# Side-chain substitutions in a nanobody directed at the Curionopolis virus PAG1 protein

The target is the PAG1 protein of Curionopolis virus.

Target sequence: MKSLGDWLFQYSLDRSLFVTRMFESEEEFLDFYVDLYIACKSVNESIHVTVTRSLIDPFHVIFRIWQT

Starting nanobody, numbered sequentially along the chain: EVQLVESGGGLVQPGGSLRLSCAASGVKYYVFASGWFRQAPGKGREFVATHRSTRTGSRTNYADSVKGRFTISRDNAGNSVYLQMNSLRAEDTAVYYCLFLEFDFSSGFETYEYWGQGTQVTVSS

The predicted pose of the binder on its target:
């Protein structure tokens, strides 16, 4: 499967994007989030990443990527 | 209120070195990553470096343009991040902004970003 980063390069930045991903550990999640954040800000500083997790299933994470 | 104070910028000759510092105060949650971006006149903000503490050490990432010349580090106890800049070039001239990413355990893993006001680095002979 192509990474989230690969998909972002192909997707229009004029839209809000929701992506869901499962992680096996807190460390895996934090590594991915930092990589995603860097990738988004490297495209445009107005691109923001919002993270939503629940206490019930904290490793099923929803990322919202959006631009002001 | 979280405040970030950058310091260490200035005027330096090509080939010289500078060390930038960024100290955070008022942090309430867990700062899981910190880093530096820069912005040259007439350009967008560019990624420079990030640091994340891990169970076994740290994970750092660098922009290709600064690899081998810049080193990011963070103190063990504090909310401070540093950027050692060696072999500086004219193209490194920019306002450097520090970044802290903070994690809120209590609200379902929401994250917050904080940016400093910037410190000017000028590389000129």
């Amino acid at each position: 499967m192509k990474s989230l980063g690969d998909w972002l390069f192909q997707y229009s930045l004029d839209r809000s994007l929701f992506v869901t991903r499962m992680f096996e550990s807190e460390e895996e999640f934090l590594d991915f989030y930092v990589d995603l954040y860097i990738a988004c800000k490297s495209v445009n500083e107005s691109i923001h990443v919002t993270v939503t997790r629940s206490l019930i299933d904290p490793f099923h994470v929803i990322f919202r990527i959006w631009q002001t | 209120e979280v405040q970030l104070v950058e310091s260490g910028g200035g005027l330096v000759q090509p080939g010289g070195s500078l060390r930038l510092s960024c100290a955070a105060s008022g942090v309430k949650y867990y700062v899981f990553a910190s880093g530096w971006f820069r912005q040259a006149p007439g350009k967008g903000r560019e990624f420079v470096a990030t640091h994340r503490s891990t169970r076994t050490g740290s994970r750092t990432n660098y922009a290709d343009s600064v690899k081998g010349r810049f080193t990011i580090s963070r103190d063990n106890a504090g909310n401070s991040v540093y950027l050692q800049m060696n072999s500086l070039r004219a193209e490194d001239t920019a306002v450097y902004y520090c970044l802290f990413l903070e994690f809120d355990f209590s609200s379902g893993f929401e994250t917050y970003e904080y940016w400093g006001q910037g410190t000017q680095v000028t590389v000129s002979s």

All structures and binding outcomes described here come from computation, and none has been measured.

## The target's acidic patch and neighbouring helical surface

The first candidate carries glutamine in place of Arg59, in the binder's CDR2, and is predicted to be neutral relative to the starting design. The arginine forms salt bridges with the target's Asp31 and Asp35, whereas the shorter, uncharged glutamine makes no lasting contact. Elsewhere, binder Phe105 comes to rest against target Glu26. These salt bridges appear dispensable, and the starting design remains the baseline.

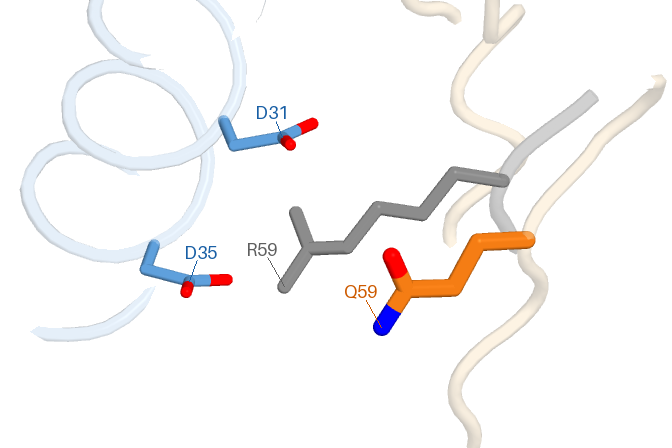
Glutamine in place of Arg59 near target Asp31 and Asp35, with the old side chain gray, the new one orange and target residues blue. In every panel, a dashed line is a polar contact in that particular model; the text follows the consensus of the predictions, so the two can differ.

Lysine in place of Leu101, together with methionine in place of Phe109, is predicted to be strongly deleterious. In the baseline, these CDR3 residues make largely nonpolar contacts, Leu101 with target Tyr37 and Phe109 with target Arg53 and Pro58. The candidate has no reliable binding pose. A charge at a hydrophobic contact and the loss of an aromatic ring are both plausible causes.

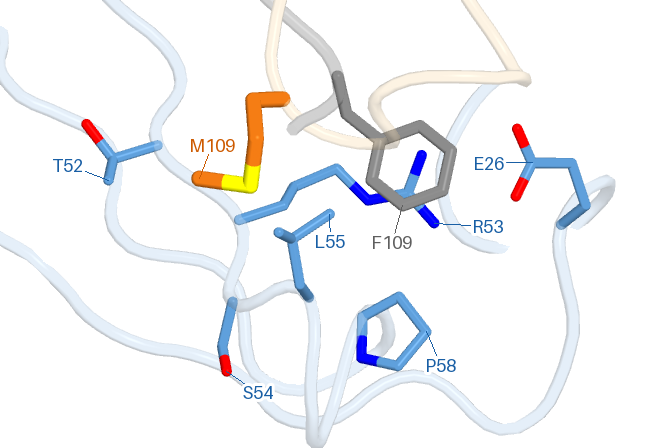
Methionine in place of Phe109, with target residues including Glu26, Arg53 and Pro58.

The next candidate has histidine in place of Arg52 in CDR2 and tryptophan in place of Thr111 in CDR3; it too is predicted to be severely deleterious. Binder Arg52 pairs with the target's Glu27 and Asp31 and lies against Leu30, while binder Thr111 hydrogen-bonds to target Tyr33. No convincing complex emerges after the change. Histidine may lack the reach and charge needed at the acidic patch, or tryptophan may be too large for the threonine's space.

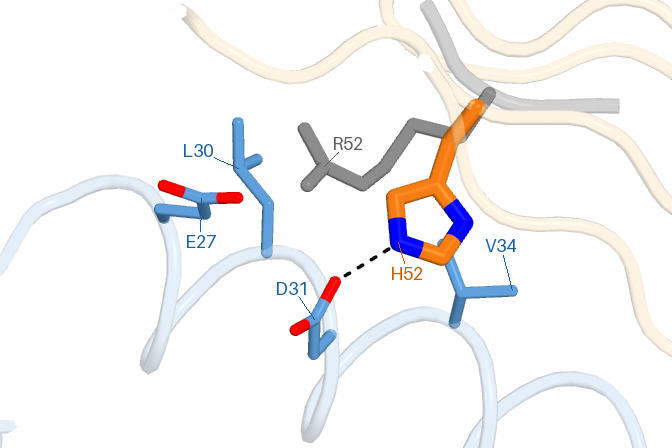
Histidine in place of Arg52, with target Glu27, Leu30, Asp31 and Val34.

A strongly deleterious effect is also predicted for leucine in place of Phe32, in CDR1, combined with alanine in place of Leu101. The phenylalanine covers target Leu30, Tyr33 and Val34, and the original leucine continues this nonpolar contact to target Tyr37. The candidate cannot be placed with confidence, perhaps because the smaller side chains leave this helical face poorly covered.

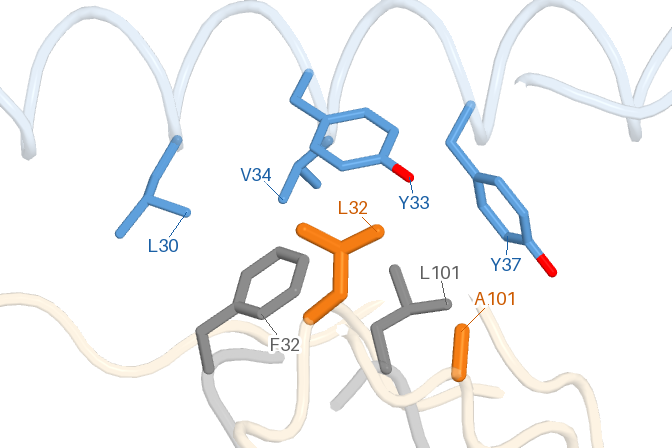
Leucine in place of Phe32 and alanine in place of Leu101, with target Leu30, Tyr33, Val34 and Tyr37.

Valine in place of Thr54 in CDR2 and isoleucine in place of Leu99 in CDR3 are together predicted to be neutral. The valine lies against target Glu27, which the threonine only grazes, and the isoleucine keeps the leucine's contact with target Tyr37. Binder Arg52 moves from target Leu30 toward Val34 and Asp35, while binder Arg59 loses its salt bridge to Asp35. Contacts seem to be redistributed without net gain, and the baseline is unchanged.

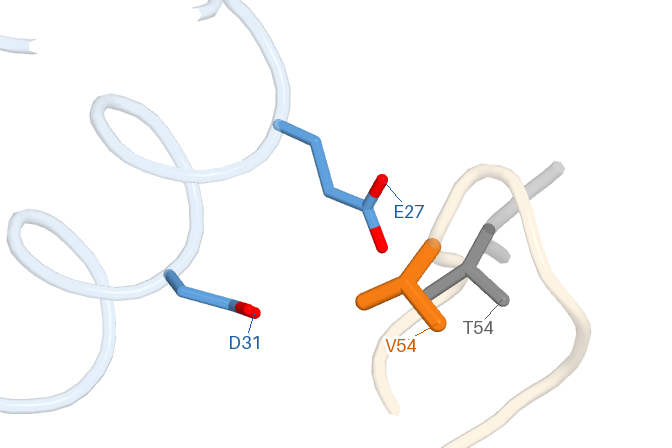
Valine in place of Thr54, with target Glu27 and Asp31.

## CDR3 between the target's strands and Tyr37

Tryptophan in place of Phe109, with no other substitution, is predicted to be beneficial. The phenylalanine touches target Arg53 and Pro58. The larger indole keeps Arg53, leaves Pro58 and reaches the target's Glu26, Phe29 and Phe59, while binder Phe105 also settles against Glu26. The gain probably comes from a broader ring spanning the space between the helix and the neighbouring strand. This candidate becomes the baseline.

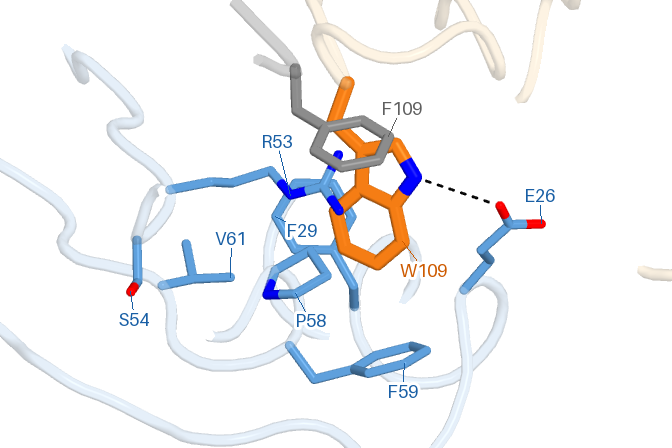
Tryptophan in place of Phe109, with target residues including Glu26, Phe29, Arg53, Pro58 and Phe59.

On that background, tryptophan in place of Tyr30 in CDR1 and aspartate in place of Glu113 in CDR3 are jointly predicted to be beneficial. The contacts do not explain why. Binder Trp30 rests on target Leu30 as the tyrosine does, and binder Asp113 preserves the glutamate's hydrogen bond and packing with target Tyr37. A larger ring or a less flexible acid might help, but neither is tested alone. Both substitutions enter the baseline.

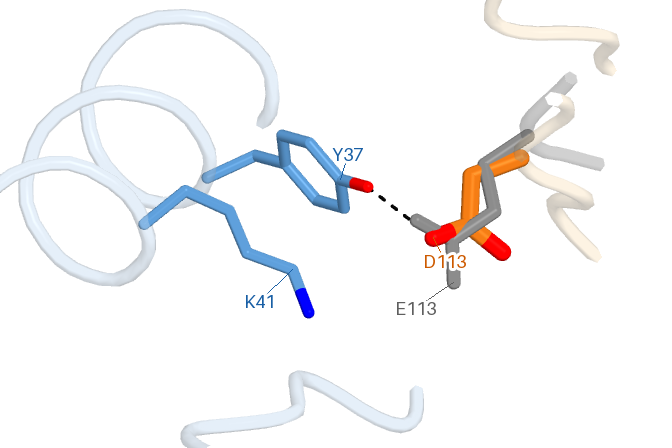
Aspartate in place of Glu113, with target Tyr37 and Lys41.

The prediction is neutral for a candidate with isoleucine in place of Leu99 and tryptophan in place of Asp113. Here the isoleucine loses regular contact with target Tyr37. The tryptophan spreads over target Tyr33, Val34 and Tyr37 and hydrogen-bonds to Tyr33 instead of Tyr37. Meanwhile, binder Phe32 leaves target Tyr33, and binder Arg52 shifts from target Glu27 toward Val34. Gains and losses may cancel, which suggests that an acid is not essential at binder position 113. Neither substitution is retained.

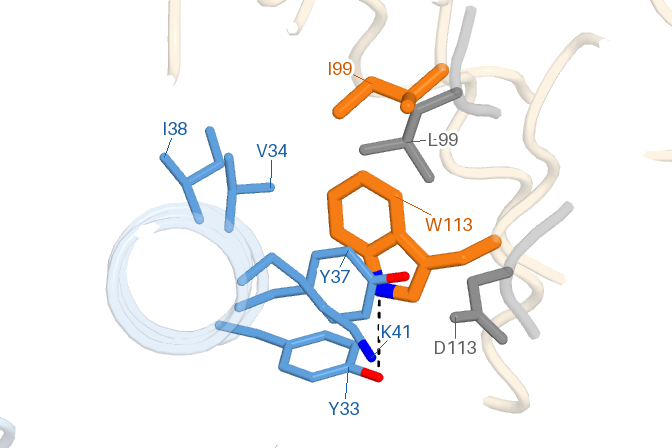
Tryptophan in place of Asp113 and isoleucine in place of Leu99, with target Tyr33, Val34, Tyr37, Ile38 and Lys41.

Aspartate in place of Leu99, paired with leucine in place of Phe105 in CDR3, is predicted to be strongly deleterious. The aspartate replaces nonpolar packing on target Tyr37 with a hydrogen bond, and the new leucine lies against target Glu26, which the phenylalanine only brushes in this baseline. A carboxylate is costly to remove from water, and the hydrogen bond may not repay that cost, although a contribution from Leu105 cannot be excluded.

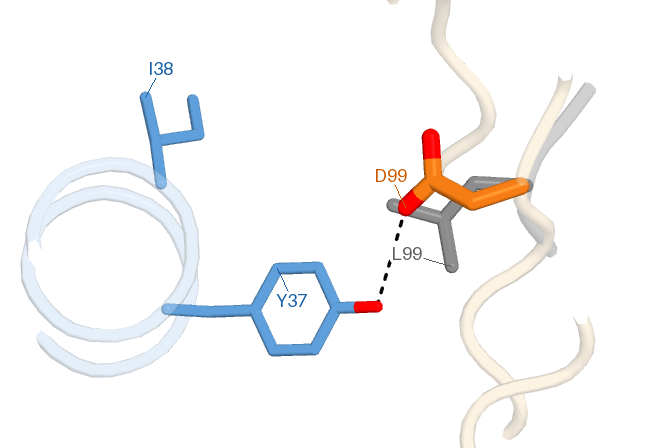
Aspartate in place of Leu99, with target Tyr37 and Ile38.

## Contacts along the helix from target Glu26 to Tyr37

With lysine in place of Arg52 and tryptophan in place of Phe103 in CDR3, the predicted effect is deleterious. The lysine keeps a salt bridge to target Asp31 and gains Asp35 and Val34, but gives up the arginine's contacts with Glu27 and Leu30. The tryptophan adds target Glu26 to the phenylalanine's contacts with Phe29 and Leu30, while binder Trp109 loses Glu26 and binder Arg59 loses Asp35. Lysine's more limited hydrogen bonding could be responsible, as could crowding between the CDR3 indoles.

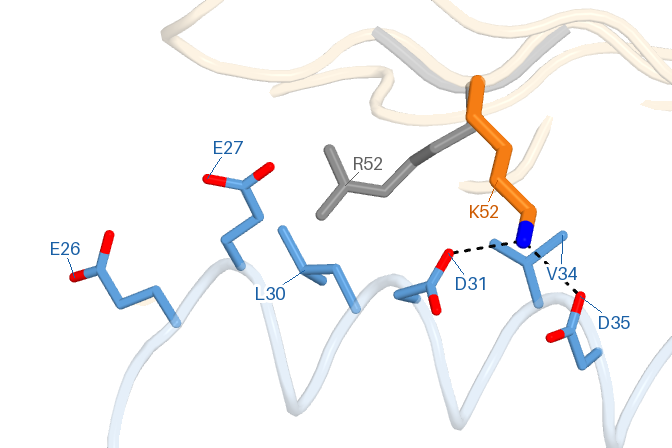
Lysine in place of Arg52, with target residues including Glu27, Leu30, Asp31, Val34 and Asp35.

Histidine in place of Leu99 is predicted to be deleterious on its own. Both side chains lie against target Tyr37, so the difference presumably concerns the character of the contact. Taken with the isoleucine and aspartate candidates, the result suggests that this site prefers an aliphatic side chain to a polar one.

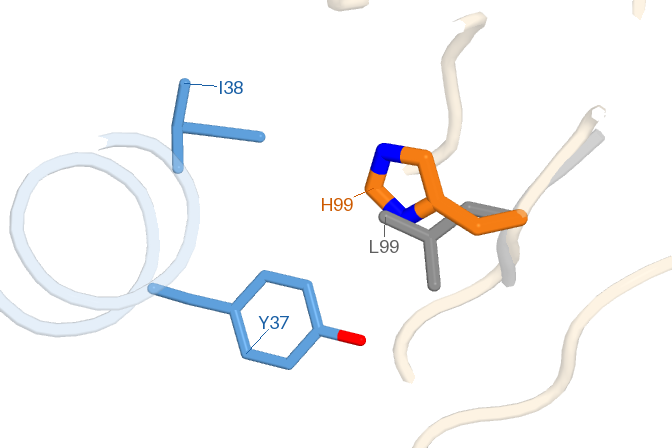
Histidine in place of Leu99, with target Tyr37 and Ile38.

A candidate combining isoleucine in place of Arg59 with serine in place of Leu101 is predicted to be severely deleterious, and yields no dependable pose. In the baseline, the arginine pairs with target Asp31 and Asp35, and the leucine lies against target Tyr33 and Tyr37. Because glutamine is tolerated at binder position 59, suspicion falls mainly on the small, polar serine, which could not cover the tyrosine rings as leucine does.

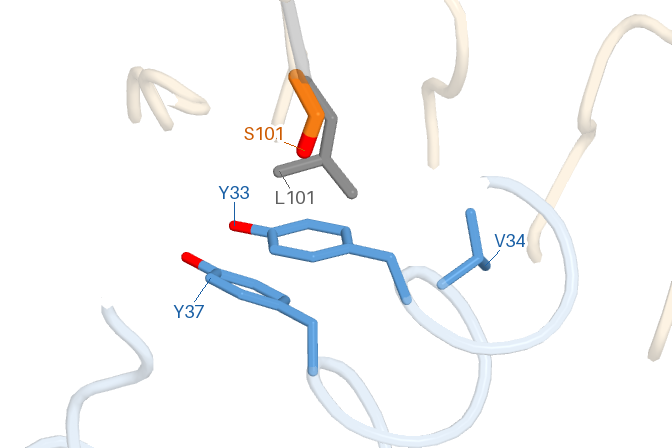
Serine in place of Leu101, with the variant laid onto the earlier design's pose beside target Tyr33, Val34 and Tyr37.

Asparagine in place of Arg59 and tyrosine in place of Leu101 likewise give a strongly deleterious prediction. The same salt bridges and aliphatic packing are at stake, and again the binding geometry is unresolved. Tyrosine may be too bulky beside the target's own tyrosines. Charged, small and aromatic replacements of binder Leu101 all accompany large losses, suggesting a need for both its size and its hydrophobicity, although each comes with a second substitution.

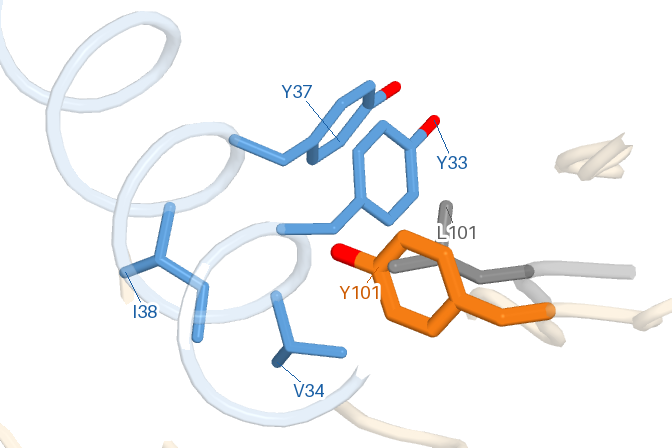
Tyrosine in place of Leu101, with target Tyr33, Val34, Tyr37 and Ile38.

## The CDR3 loop and the surface around target Phe29 and Tyr33

Serine in place of Phe105 and valine in place of Thr111 are together predicted to be beneficial. The serine, like the phenylalanine, scarcely meets target Glu26. Valine resembles threonine in shape but has a methyl group instead of the hydroxyl; it loses the hydrogen bond to target Tyr33, still lies against that ring and adds contact with target Phe29. Binder Phe32 loses target Tyr33, and binder Arg59 loses Asp35. A better match to the aromatic surface could explain the gain, as could removal of a little-used hydrophobic ring. The pair is carried into the baseline.

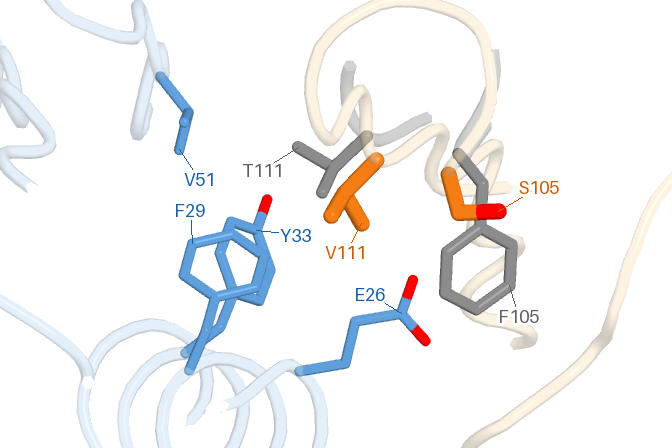
Valine in place of Thr111 and serine in place of Phe105, with target Glu26, Phe29, Tyr33 and Val51.

Threonine in place of Gly108, in CDR3, is predicted to be neutral. Either residue makes only marginal contact with target Arg53. Binder Ser107 gains a backbone hydrogen bond with that arginine, while binder Trp109 loses contact with target Ser25. The loop seems to accommodate the added side chain without profiting from it, and glycine stays.

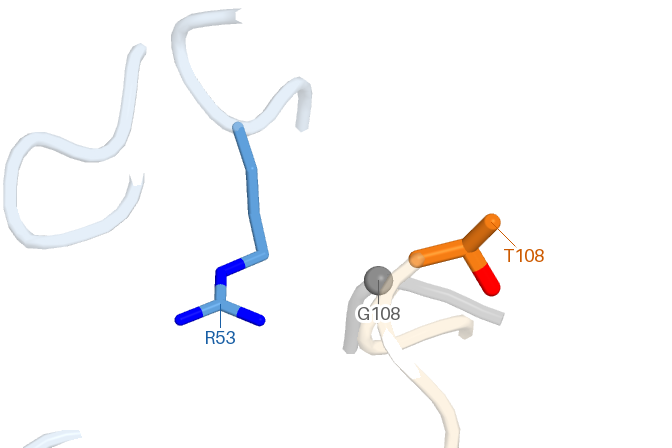
Threonine in place of Gly108, with target Arg53.

Tryptophan in place of Phe32, with isoleucine in place of Val111, also receives a neutral prediction. The tryptophan keeps target Leu30 and Val34 and recovers Tyr33, while the isoleucine reproduces the valine's contacts with target Phe29 and Tyr33. Binder Arg52 trades target Glu27 and Leu30 for Val34 and Asp35. Modestly larger hydrophobic groups apparently fit here without advantage, so the baseline stands.

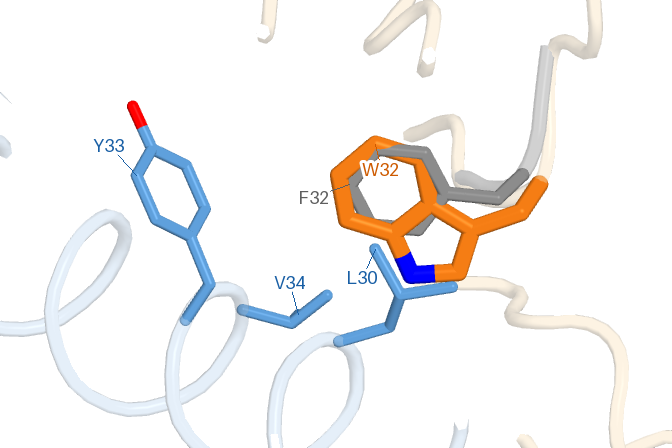
Tryptophan in place of Phe32, with target Leu30, Tyr33 and Val34.

Tyrosine in place of Arg59 and histidine in place of Phe103 are predicted to be neutral in combination. The tyrosine exchanges a salt bridge with target Asp31 for a hydrogen bond and packing against it. The histidine loses target Phe29 but keeps Glu26 and Leu30 and hydrogen-bonds to Glu26, while binder Arg55 settles against target Glu27. The new interactions may offset those lost, and the substitutions are not adopted.

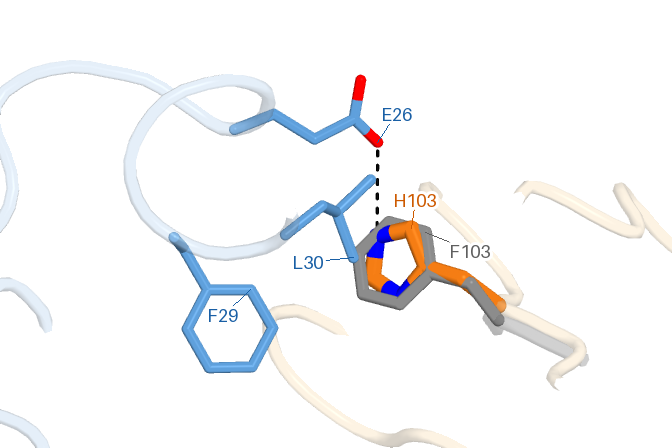
Histidine in place of Phe103, with target Glu26, Phe29 and Leu30.

## What the target's surface favors

The best design carries tryptophan in place of Tyr30, serine in place of Phe105, tryptophan in place of Phe109, valine in place of Thr111 and aspartate in place of Glu113. Together these substitutions are predicted to be strongly beneficial relative to the start, although the modelled interface is only moderately certain.

Sequence of this design: EVQLVESGGGLVQPGGSLRLSCAASGVKYWVFASGWFRQAPGKGREFVATHRSTRTGSRTNYADSVKGRFTISRDNAGNSVYLQMNSLRAEDTAVYYCLFLEFDSSSGWEVYDYWGQGTQVTVSS

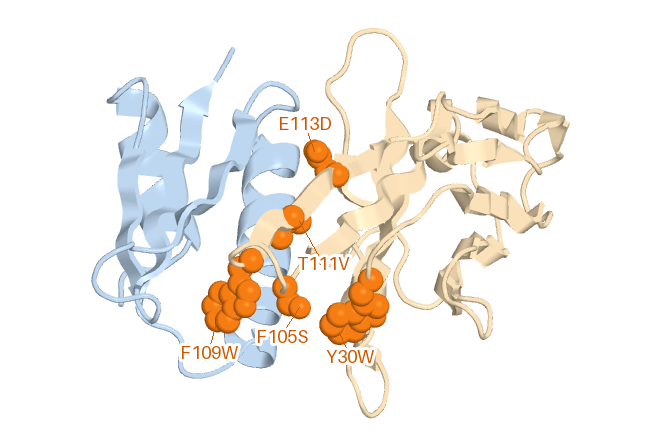
The final complex, with the target pale blue, the binder pale orange and side chains that differ from the start as orange spheres.

The predictions favor nonpolar coverage of the target helix from Phe29 to Ile38. On the binder, this means aromatic residues at 30 and 32 over target Leu30, an aliphatic residue at 99 and leucine at 101 against target Tyr37, and valine or isoleucine at 111 beside target Phe29 and Tyr33. Tryptophan at 109 is the only substitution shown to help in isolation; in the best design it reaches from target Phe23 and Phe29 to Arg53 and Val61. Binder Phe37, Phe47 and Thr50 cover target Ile38, binder Trp115 meets target Tyr37 and Lys41, and binder Arg45 pairs with target Glu45, though these framework positions are untested.

Among polar contacts, the predictions favor keeping binder Arg52 near target Glu27 and Asp31, with the caveat that it is never replaced alone. Aspartate at binder position 113 suits the hydroxyl of target Tyr37 but does not appear obligatory. Binder positions 59 and 108 allow some variation, 103 accommodates phenylalanine or histidine, and 105 needs no large side chain.

The predictions disfavor polar or charged residues at binder position 99 and every tested replacement of Leu101. Less certainly, they argue against a smaller residue at 32, methionine at 109 and tryptophan at 103 or 111. Across these candidates, a new hydrogen bond or additional contact is not enough for a predicted gain; matching the size and polarity of each site appears to matter more.